# Side-chain swaps in a minibinder against bacterial dihydrofolate reductase

The surface of bacterial dihydrofolate reductase covered by this 89-residue minibinder comprised a long loop, two helices and a further loop, mixing hydrophobic side chains with lysines and arginines. Nothing here rests on binding measurements: every structure and outcome is a prediction.

Target sequence: MISLIVAASTNNVIGARGGLPWKLSSDLKRFKALTMGKPVVMGRLTFESIGRALPGRQNIVITRQAGFVAQGCEVAASLDEALRLAGNADEIMIIGGGEIYRQCLPMADRVYLTRVHTDIDGDTWFPELPEDEWRETWVEHHRADEANVCDYSFFELERVRS

Starting binder: MKKKLSPKAREEAEKGKERVAELFGEPDPELDELVEDLVDAIENDDYSGFIDRARAMLSLVPEEDEDEIIDFIYDFYEEVRREIKKARR

The two are predicted to dock like this:
Amino acid sequence: MISLIVAASTNNVIGARGGLPWKLSSDLKRFKALTMGKPVVMGRLTFESIGRALPGRQNIVITRQAGFVAQGCEVAASLDEALRLAGNADEIMIIGGGEIYRQCLPMADRVYLTRVHTDIDGDTWFPELPEDEWRETWVEHHRADEANVCDYSFFELERVRS
Amino acid sequence: MKKKLSPKAREEAEKGKERVAELFGEPDPELDELVEDLVDAIENDDYSGFIDRARAMLSLVPEEDEDEIIDFIYDFYEEVRREIKKARR
Repeated sequence: MISLIVAASTNNVIGARGGLPWKLSSDLKRFKALTMGKPVVMGRLTFESIGRALPGRQNIVITRQAGFVAQGCEVAASLDEALRLAGNADEIMIIGGGEIYRQCLPMADRVYLTRVHTDIDGDTWFPELPEDEWRETWVEHHRADEANVCDYSFFELERVRS
Repeated sequence: MKKKLSPKAREEAEKGKERVAELFGEPDPELDELVEDLVDAIENDDYSGFIDRARAMLSLVPEEDEDEIIDFIYDFYEEVRREIKKARR
């Protein structure tokens, strides 16, 4: 099973310049809980942004850059190679960035989406999820509180068989 | 690769390392490096990078310490952002 995990604004922004802090303590916890013990697949820029392998998980970095080395990670030249390195894992977690989400979405089975209920003027977007291809299987709505500055919703979406 | 911090950013990173060491009773080189990484993201106005580095930092602590480290991460974000902007005026 190939799953994408992402937090996106109402207008599908996943990256913004200028420090648009949405303090969502519950989303940080959700990311750890959903990915721990599973293979995580990311692009080179996302790995460089994290700066290290995420503990407790098989880390796979996709890049065509020759000689790229990421300590604690496996390196793949393509999505197909990354999926082979993940092997027979029950669930493979795609953690970004935007280009990797776009490449993986056509073959993804599930999306774990955190919808942050605000509009952001950003520079990186999550791909549209066509309503005739994706069904919400679980949703949990939350109001802002001391630990979360915006209203937010956790979604699980699964690909609809056609 | 080590990131270059401005003098002010380096000062804020050292403060952050001290606070983390106090939270957990001893210095931790992995957490120290992540504190520097957080400051680097803040100095470059890279919120996506900040969140990615926060995820890595949260992964280094046991479940019972998650709330404390999350509070640190977000309080530190606001403090560092304010101090760096103030120094640029």

Each variant was made from, and compared with, the current lead, initially the starting binder. All swaps refer to binder positions.

## 1. L60T and E66R

With L60T and E66R, the modelled interaction became much weaker, and no reliable bound structure emerged. In the lead, L60 of helix 3 rested on target P55, and E66 of helix 4 formed a salt bridge with target K32. Threonine offers less hydrophobic surface and arginine would face a like charge, so either could have been responsible.

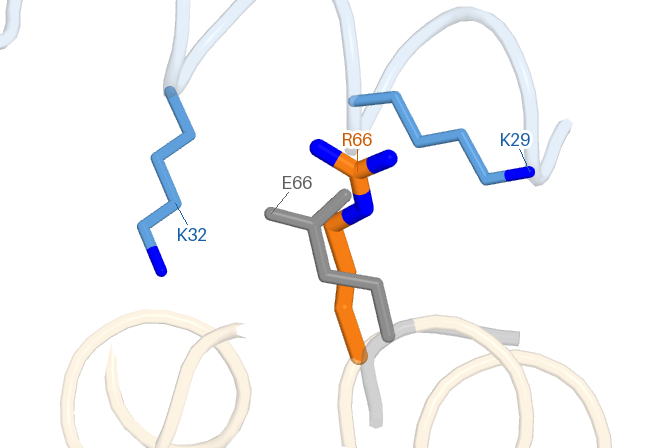
E66R near target K29 and K32, with the old side chain gray, the new one orange and target residues blue. Only one of the repeated predictions is pictured each time, with dashes for its possible hydrogen bonds; the text follows the consensus of the predictions, so the two can differ.

## 2. E30Q and E66S

E30Q with E66S weakened the modelled interaction. E30, in helix 2, had paired with target R52, and E66 with target K32. Their neutral replacements hardly reached those partners, suggesting that at least one of the charge pairs mattered.

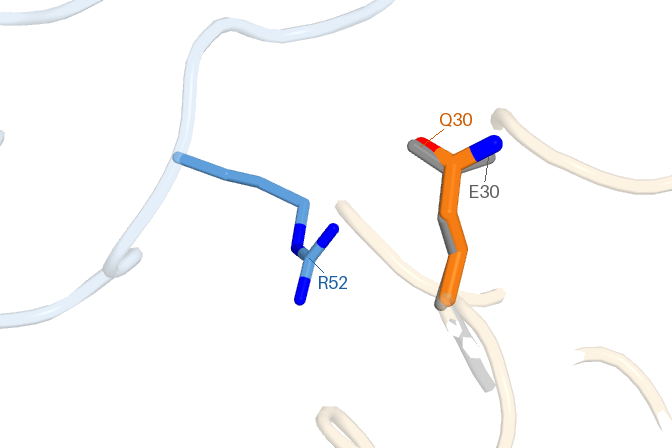
E30Q beside target R52.

## 3. D45S and A56N

The modelled interaction was essentially unchanged by D45S and A56N. Loop position 45 lost its backbone hydrogen bond to target G18, and binder Y74 lost its bond to the target L24 backbone. In helix 3, A56 had only packed against target R52, whereas asparagine also touched L54 and hydrogen-bonded to the R52 and A53 backbone. Gains and losses may have cancelled.

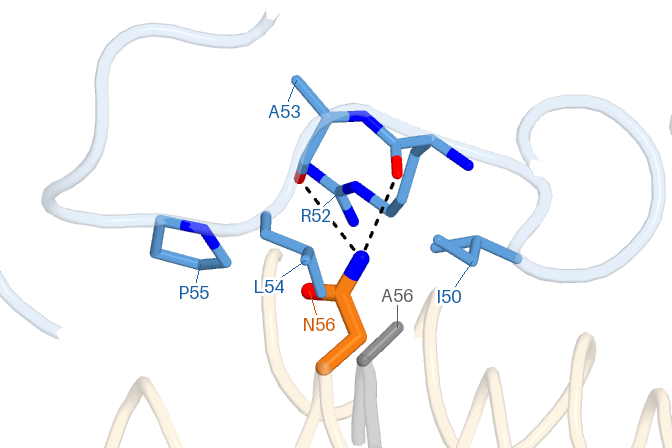
A56N among target R52, A53 and L54.

## 4. E30I and S48P

Combining E30I and S48P gave a weaker modelled interaction. Isoleucine could not keep the salt bridge to target R52. At position 48, early in helix 3, serine and proline both merely grazed the target around A16. Both variants lacking E30 had thus lost ground, although neither changed it alone.

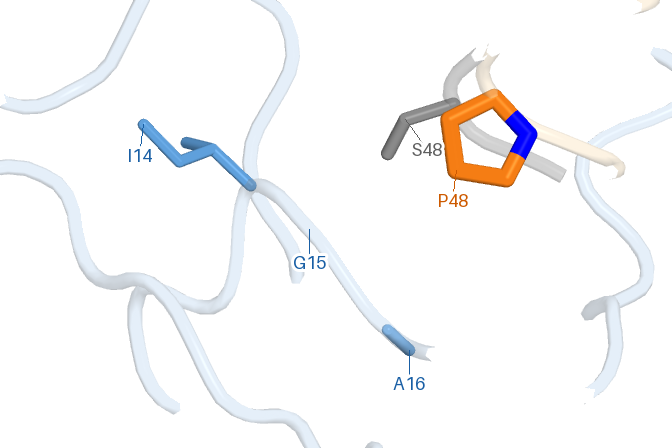
S48P near target I14, G15 and A16.

## 5. E33D

E33D made no appreciable difference to the modelled interaction. The shorter acid in helix 2 lost its salt bridge to target R52. Elsewhere, binder R53 stopped packing on target I50, and binder E66 began packing on target K32. The bridge appeared dispensable, perhaps because binder E30 could still pair with the same arginine.

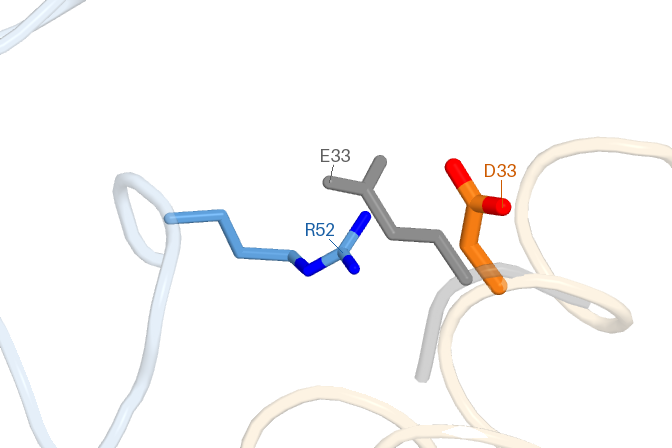
E33D beside target R52.

## 6. G49M

The modelled interaction grew stronger with G49M, which became the current lead. Glycine in helix 3 had scarcely met target S49, whereas methionine packed against it. The added surface probably helped, and methionine's greater preference for helices may also have steadied the binder.

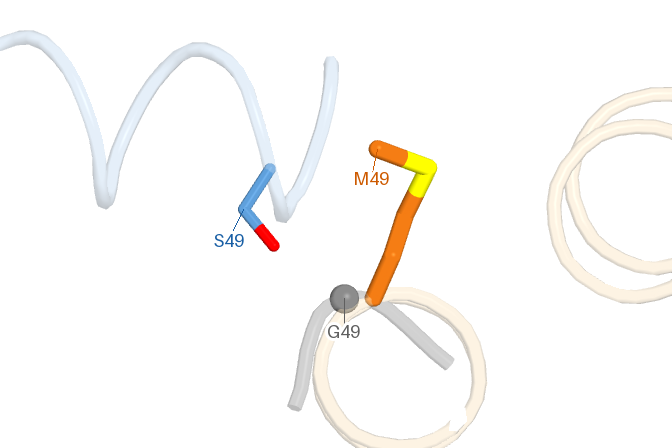
G49M beside target S49.

## 7. R55A and V61L

R55A and V61L left the modelled interaction weaker. R55, in helix 3, had lain against target F31, a ring that alanine could barely reach. Loop position 61 kept its backbone hydrogen bond to target K32, while binder Y74 lost its bond to target L24. Uncovering F31 was a plausible cause, though V61L could not be excluded.

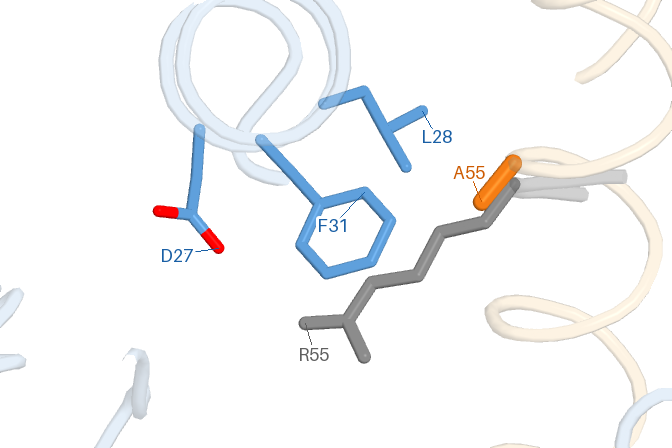
R55A near target L28 and F31.

## 8. L34D, A56W and E66Y

Together, L34D, A56W and E66Y sharply weakened the modelled interaction, leaving no dependable placement on the target. L34 of helix 2 and A56 had both packed on target R52, while E66 had packed and paired with target K32. A charge replacing leucine, crowding by tryptophan and the lost salt bridge were all possible causes.

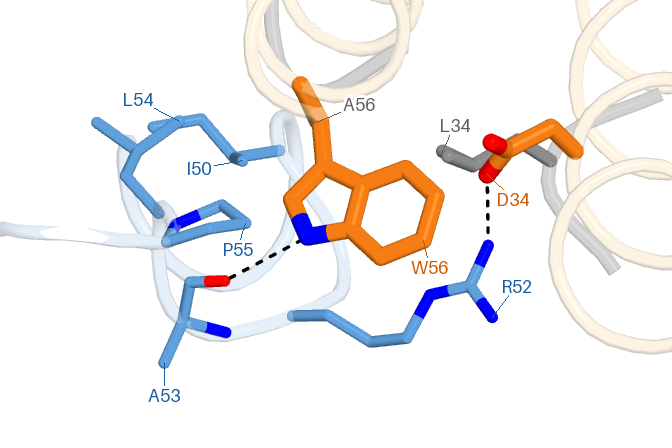
A56W and L34D near target I50, R52 and P55.

## 9. D45N and A56E

A far weaker modelled interaction followed D45N and A56E. Position 45 lost its backbone bond to target G18, as it had without net cost in variant 3. Glutamate at 56 kept alanine's packing on target R52, added a salt bridge to it and touched target I50. These contacts did not explain the drop, though partly burying a charge may have been costly.

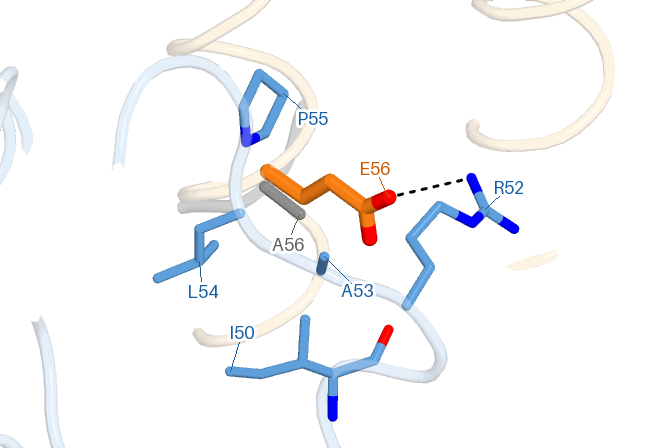
A56E among target I50, R52 and L54.

## 10. D52N and Y74F

D52N with Y74F left the modelled interaction about level. In helix 3, asparagine preserved aspartate's hydrogen bond to target S49 and its packing on S49 and I50. In helix 4, phenylalanine kept the ring against target K23 and L28 but lacked the hydroxyl that had bonded to the L24 backbone. That bond seemed expendable.

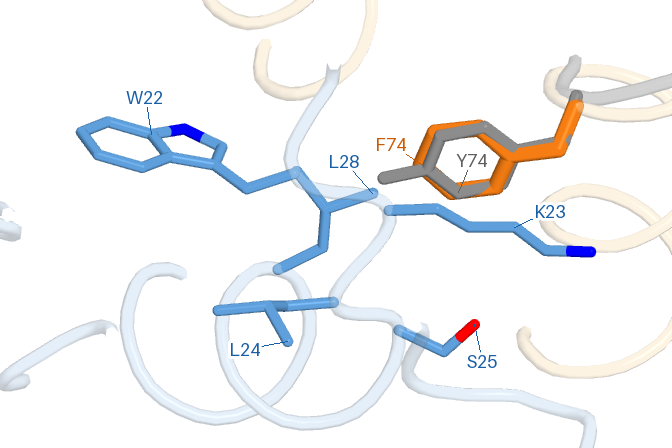
Y74F near target K23, L24 and L28.

## 11. Y74R and Y77W

After Y74R and Y77W, the modelled interaction remained much the same. Position 74 left target K23, L24 and L28 for A147, and position 77, also in helix 4, moved from target P21 to K23. Binder I73 now covered target L28, and binder E78 packed and formed a salt bridge with target K23, although binder M49 lost its packing. Neighbouring residues apparently compensated for the tyrosines.

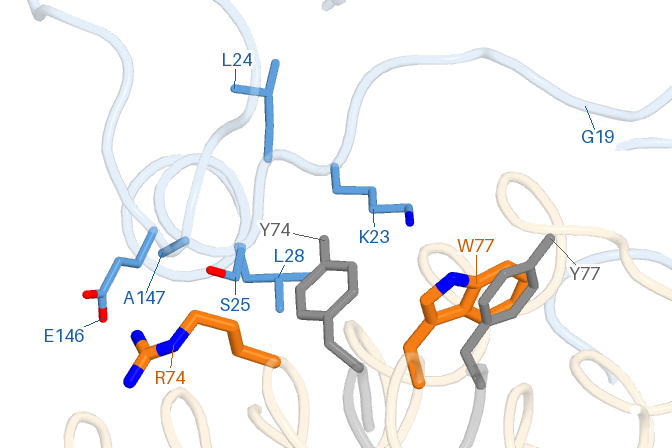
Y74R and Y77W near target K23, L28 and A147.

## 12. D52N

D52N alone neither strengthened nor weakened the modelled interaction noticeably. The amide made the same hydrogen bond to target S49 and the same packing on S49 and I50 as the acid. These uncharged partners apparently did not require a negative charge.

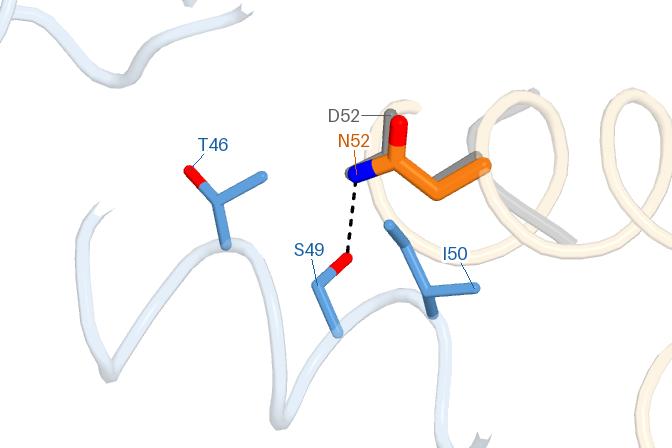
D52N beside target S49 and I50.

## 13. R81Y

R81Y had little effect on the modelled interaction. R81, in helix 4, had hydrogen-bonded to the target G19 backbone in the starting binder but only brushed G19 in the current lead. Tyrosine did likewise, consistent with a peripheral position.

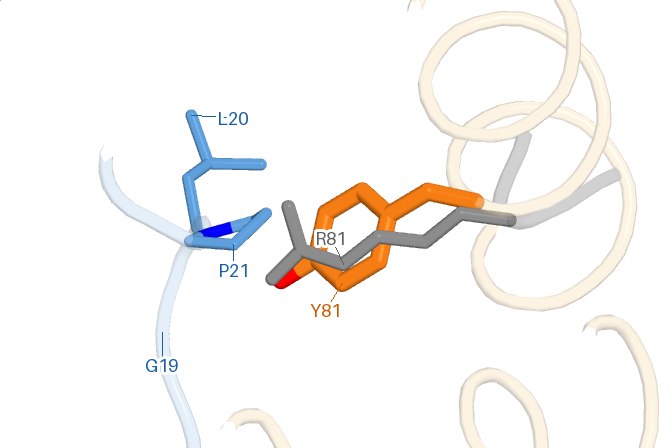
R81Y near target G19, L20 and P21.

## 14. I51F and A54Y

The modelled interaction weakened greatly with I51F and A54Y, both in helix 3. Phenylalanine packed on target W22 and L28, which isoleucine had hardly touched. Tyrosine kept alanine's contact with L28 and hydrogen-bonded to target S25. Binder R55 and E66 also gained packing, but binder L58 lost its packing on target K32, and binder Y74 lost target L24 and L28. The added rings may have crowded out established contacts.

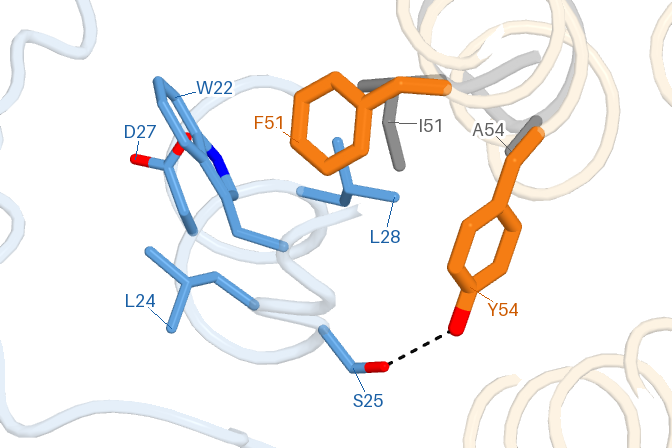
I51F and A54Y near target W22, S25 and L28.

## 15. S48F

With S48F, the modelled interaction held roughly steady. Serine's hydrogen bond to the target A16 backbone, present in this lead, gave way to ring packing on target I14, G15, A16 and W22. Binder D45 also gained packing on target G18. The broader contact may only have offset the lost bond.

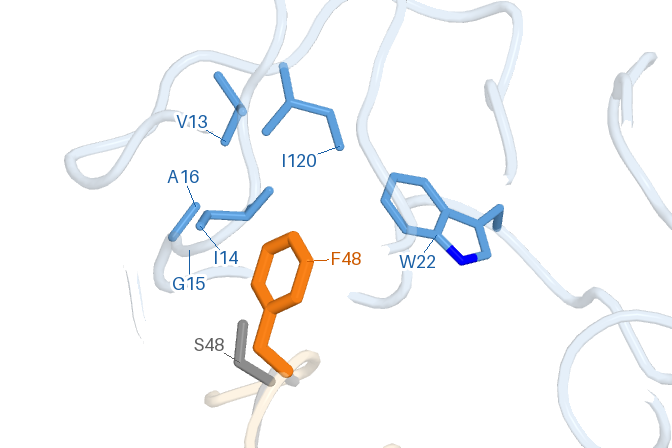
S48F among target I14, G15, A16 and W22.

## 16. A56V and E78D

A56V and E78D produced a stronger modelled interaction, and both entered the current lead. Valine extended alanine's packing on target R52 to P55. In helix 4, E78 had only skimmed target L20 and P21, whereas aspartate formed a salt bridge with target K23. Either the modest hydrophobic enlargement or the charge pair could have supplied the gain.

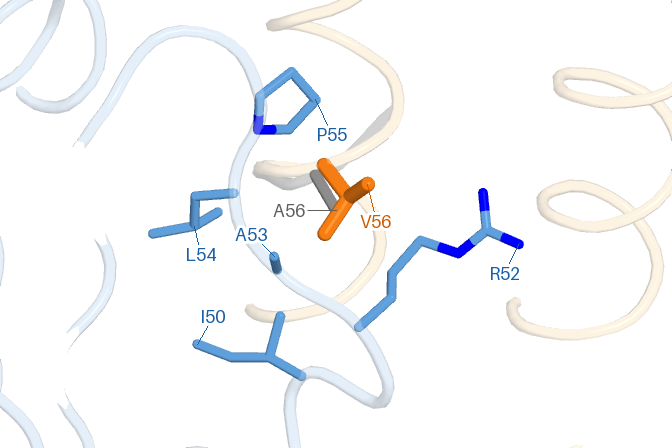
A56V near target R52 and P55.

## 17. I51Y, R53V and V56L

I51Y, R53V and V56L made the modelled interaction weaker. Position 51, previously just grazing target L28, now packed on target L20, P21 and W22 and hydrogen-bonded to the W22 backbone, a bond that binder Y47 lost. Leucine at 56 added target I50 and L54 to valine's contacts. Valine at 53, however, gave up arginine's hydrogen bond to the target S49 backbone and its packing on I50. That loss, or crowding by the larger residues, may have outweighed the additions.

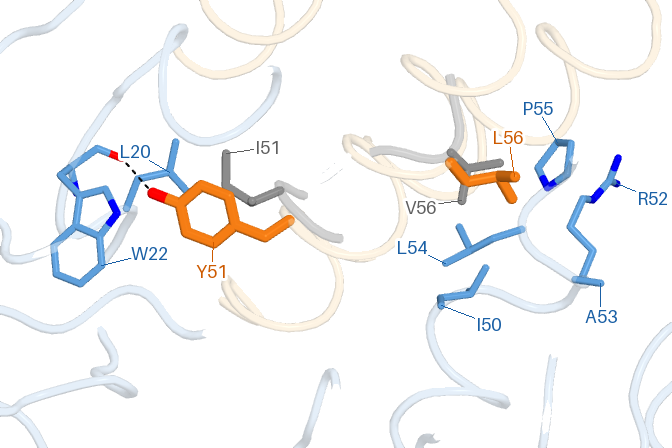
V56L and I51Y near target L20, W22, R52 and P55.

## 18. L34V, D52N and R89Q

L34V, D52N and R89Q strengthened the modelled interaction, and all were kept. Valine at 34 largely withdrew from target R52. Asparagine at 52 retained the bond to target S49 but packed only on I50, and terminal position 89 made no lasting contact before or after. Elsewhere, binder N44 gained a backbone hydrogen bond and binder D46 a salt bridge, both with target R17, while binder Y47 lost its bond to W22 and binder V56 its packing on P55. The swaps' own contacts did not explain the gain, which may have reflected a small repositioning toward R17.

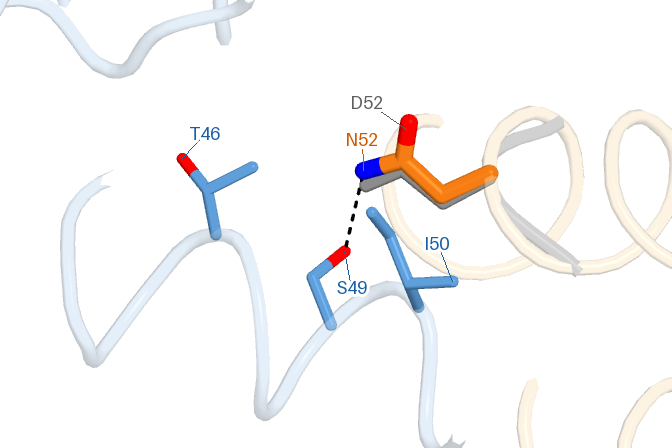
D52N near target T46, S49 and I50.

## The resulting design

Variant 18 was best overall, carrying L34V, G49M, D52N, A56V, E78D and R89Q. Its modelled interaction was much stronger than the starting binder's, and its interface was predicted with confidence.

Final binder: MKKKLSPKAREEAEKGKERVAELFGEPDPELDEVVEDLVDAIENDDYSMFINRARVMLSLVPEEDEDEIIDFIYDFYDEVRREIKKARQ

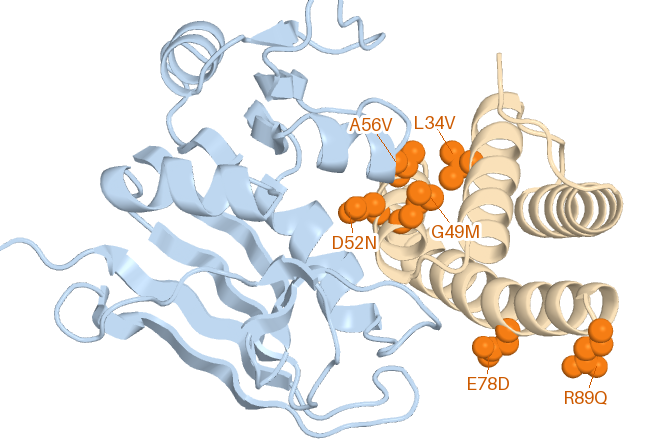
The final complex, with the target pale blue, the binder pale orange and side chains differing from the start as orange spheres.

## What the predictions favored

Binder helices 3 and 4 carried most of the interface. Y47 covered the target loop around L20 and W22, L58 and I70 covered target L28, and L60 met target P55. The predictions favored methionine over glycine at 49, the only gain traced to a single swap. Position 52 accepted an acid or amide bonding to target S49. The best designs kept arginines at 53 and 55, against target I50 and F31, and had compact valine at 56.

Acidic side chains suited the target's basic residues: binder D46 paired with R17, E66 with K32, D67 with K29 and D78 with K23. Every variant replacing binder E30 or E66 was predicted to be weaker, though always alongside other swaps. Positions 33, 48, 74, 77 and 81 each tolerated some change.

The predictions disfavored variants with aromatic rings at 51 or 54, or with tryptophan, glutamate or leucine at 56, although none of these swaps was isolated. Extra contacts from larger side chains did not reliably strengthen the modelled interaction.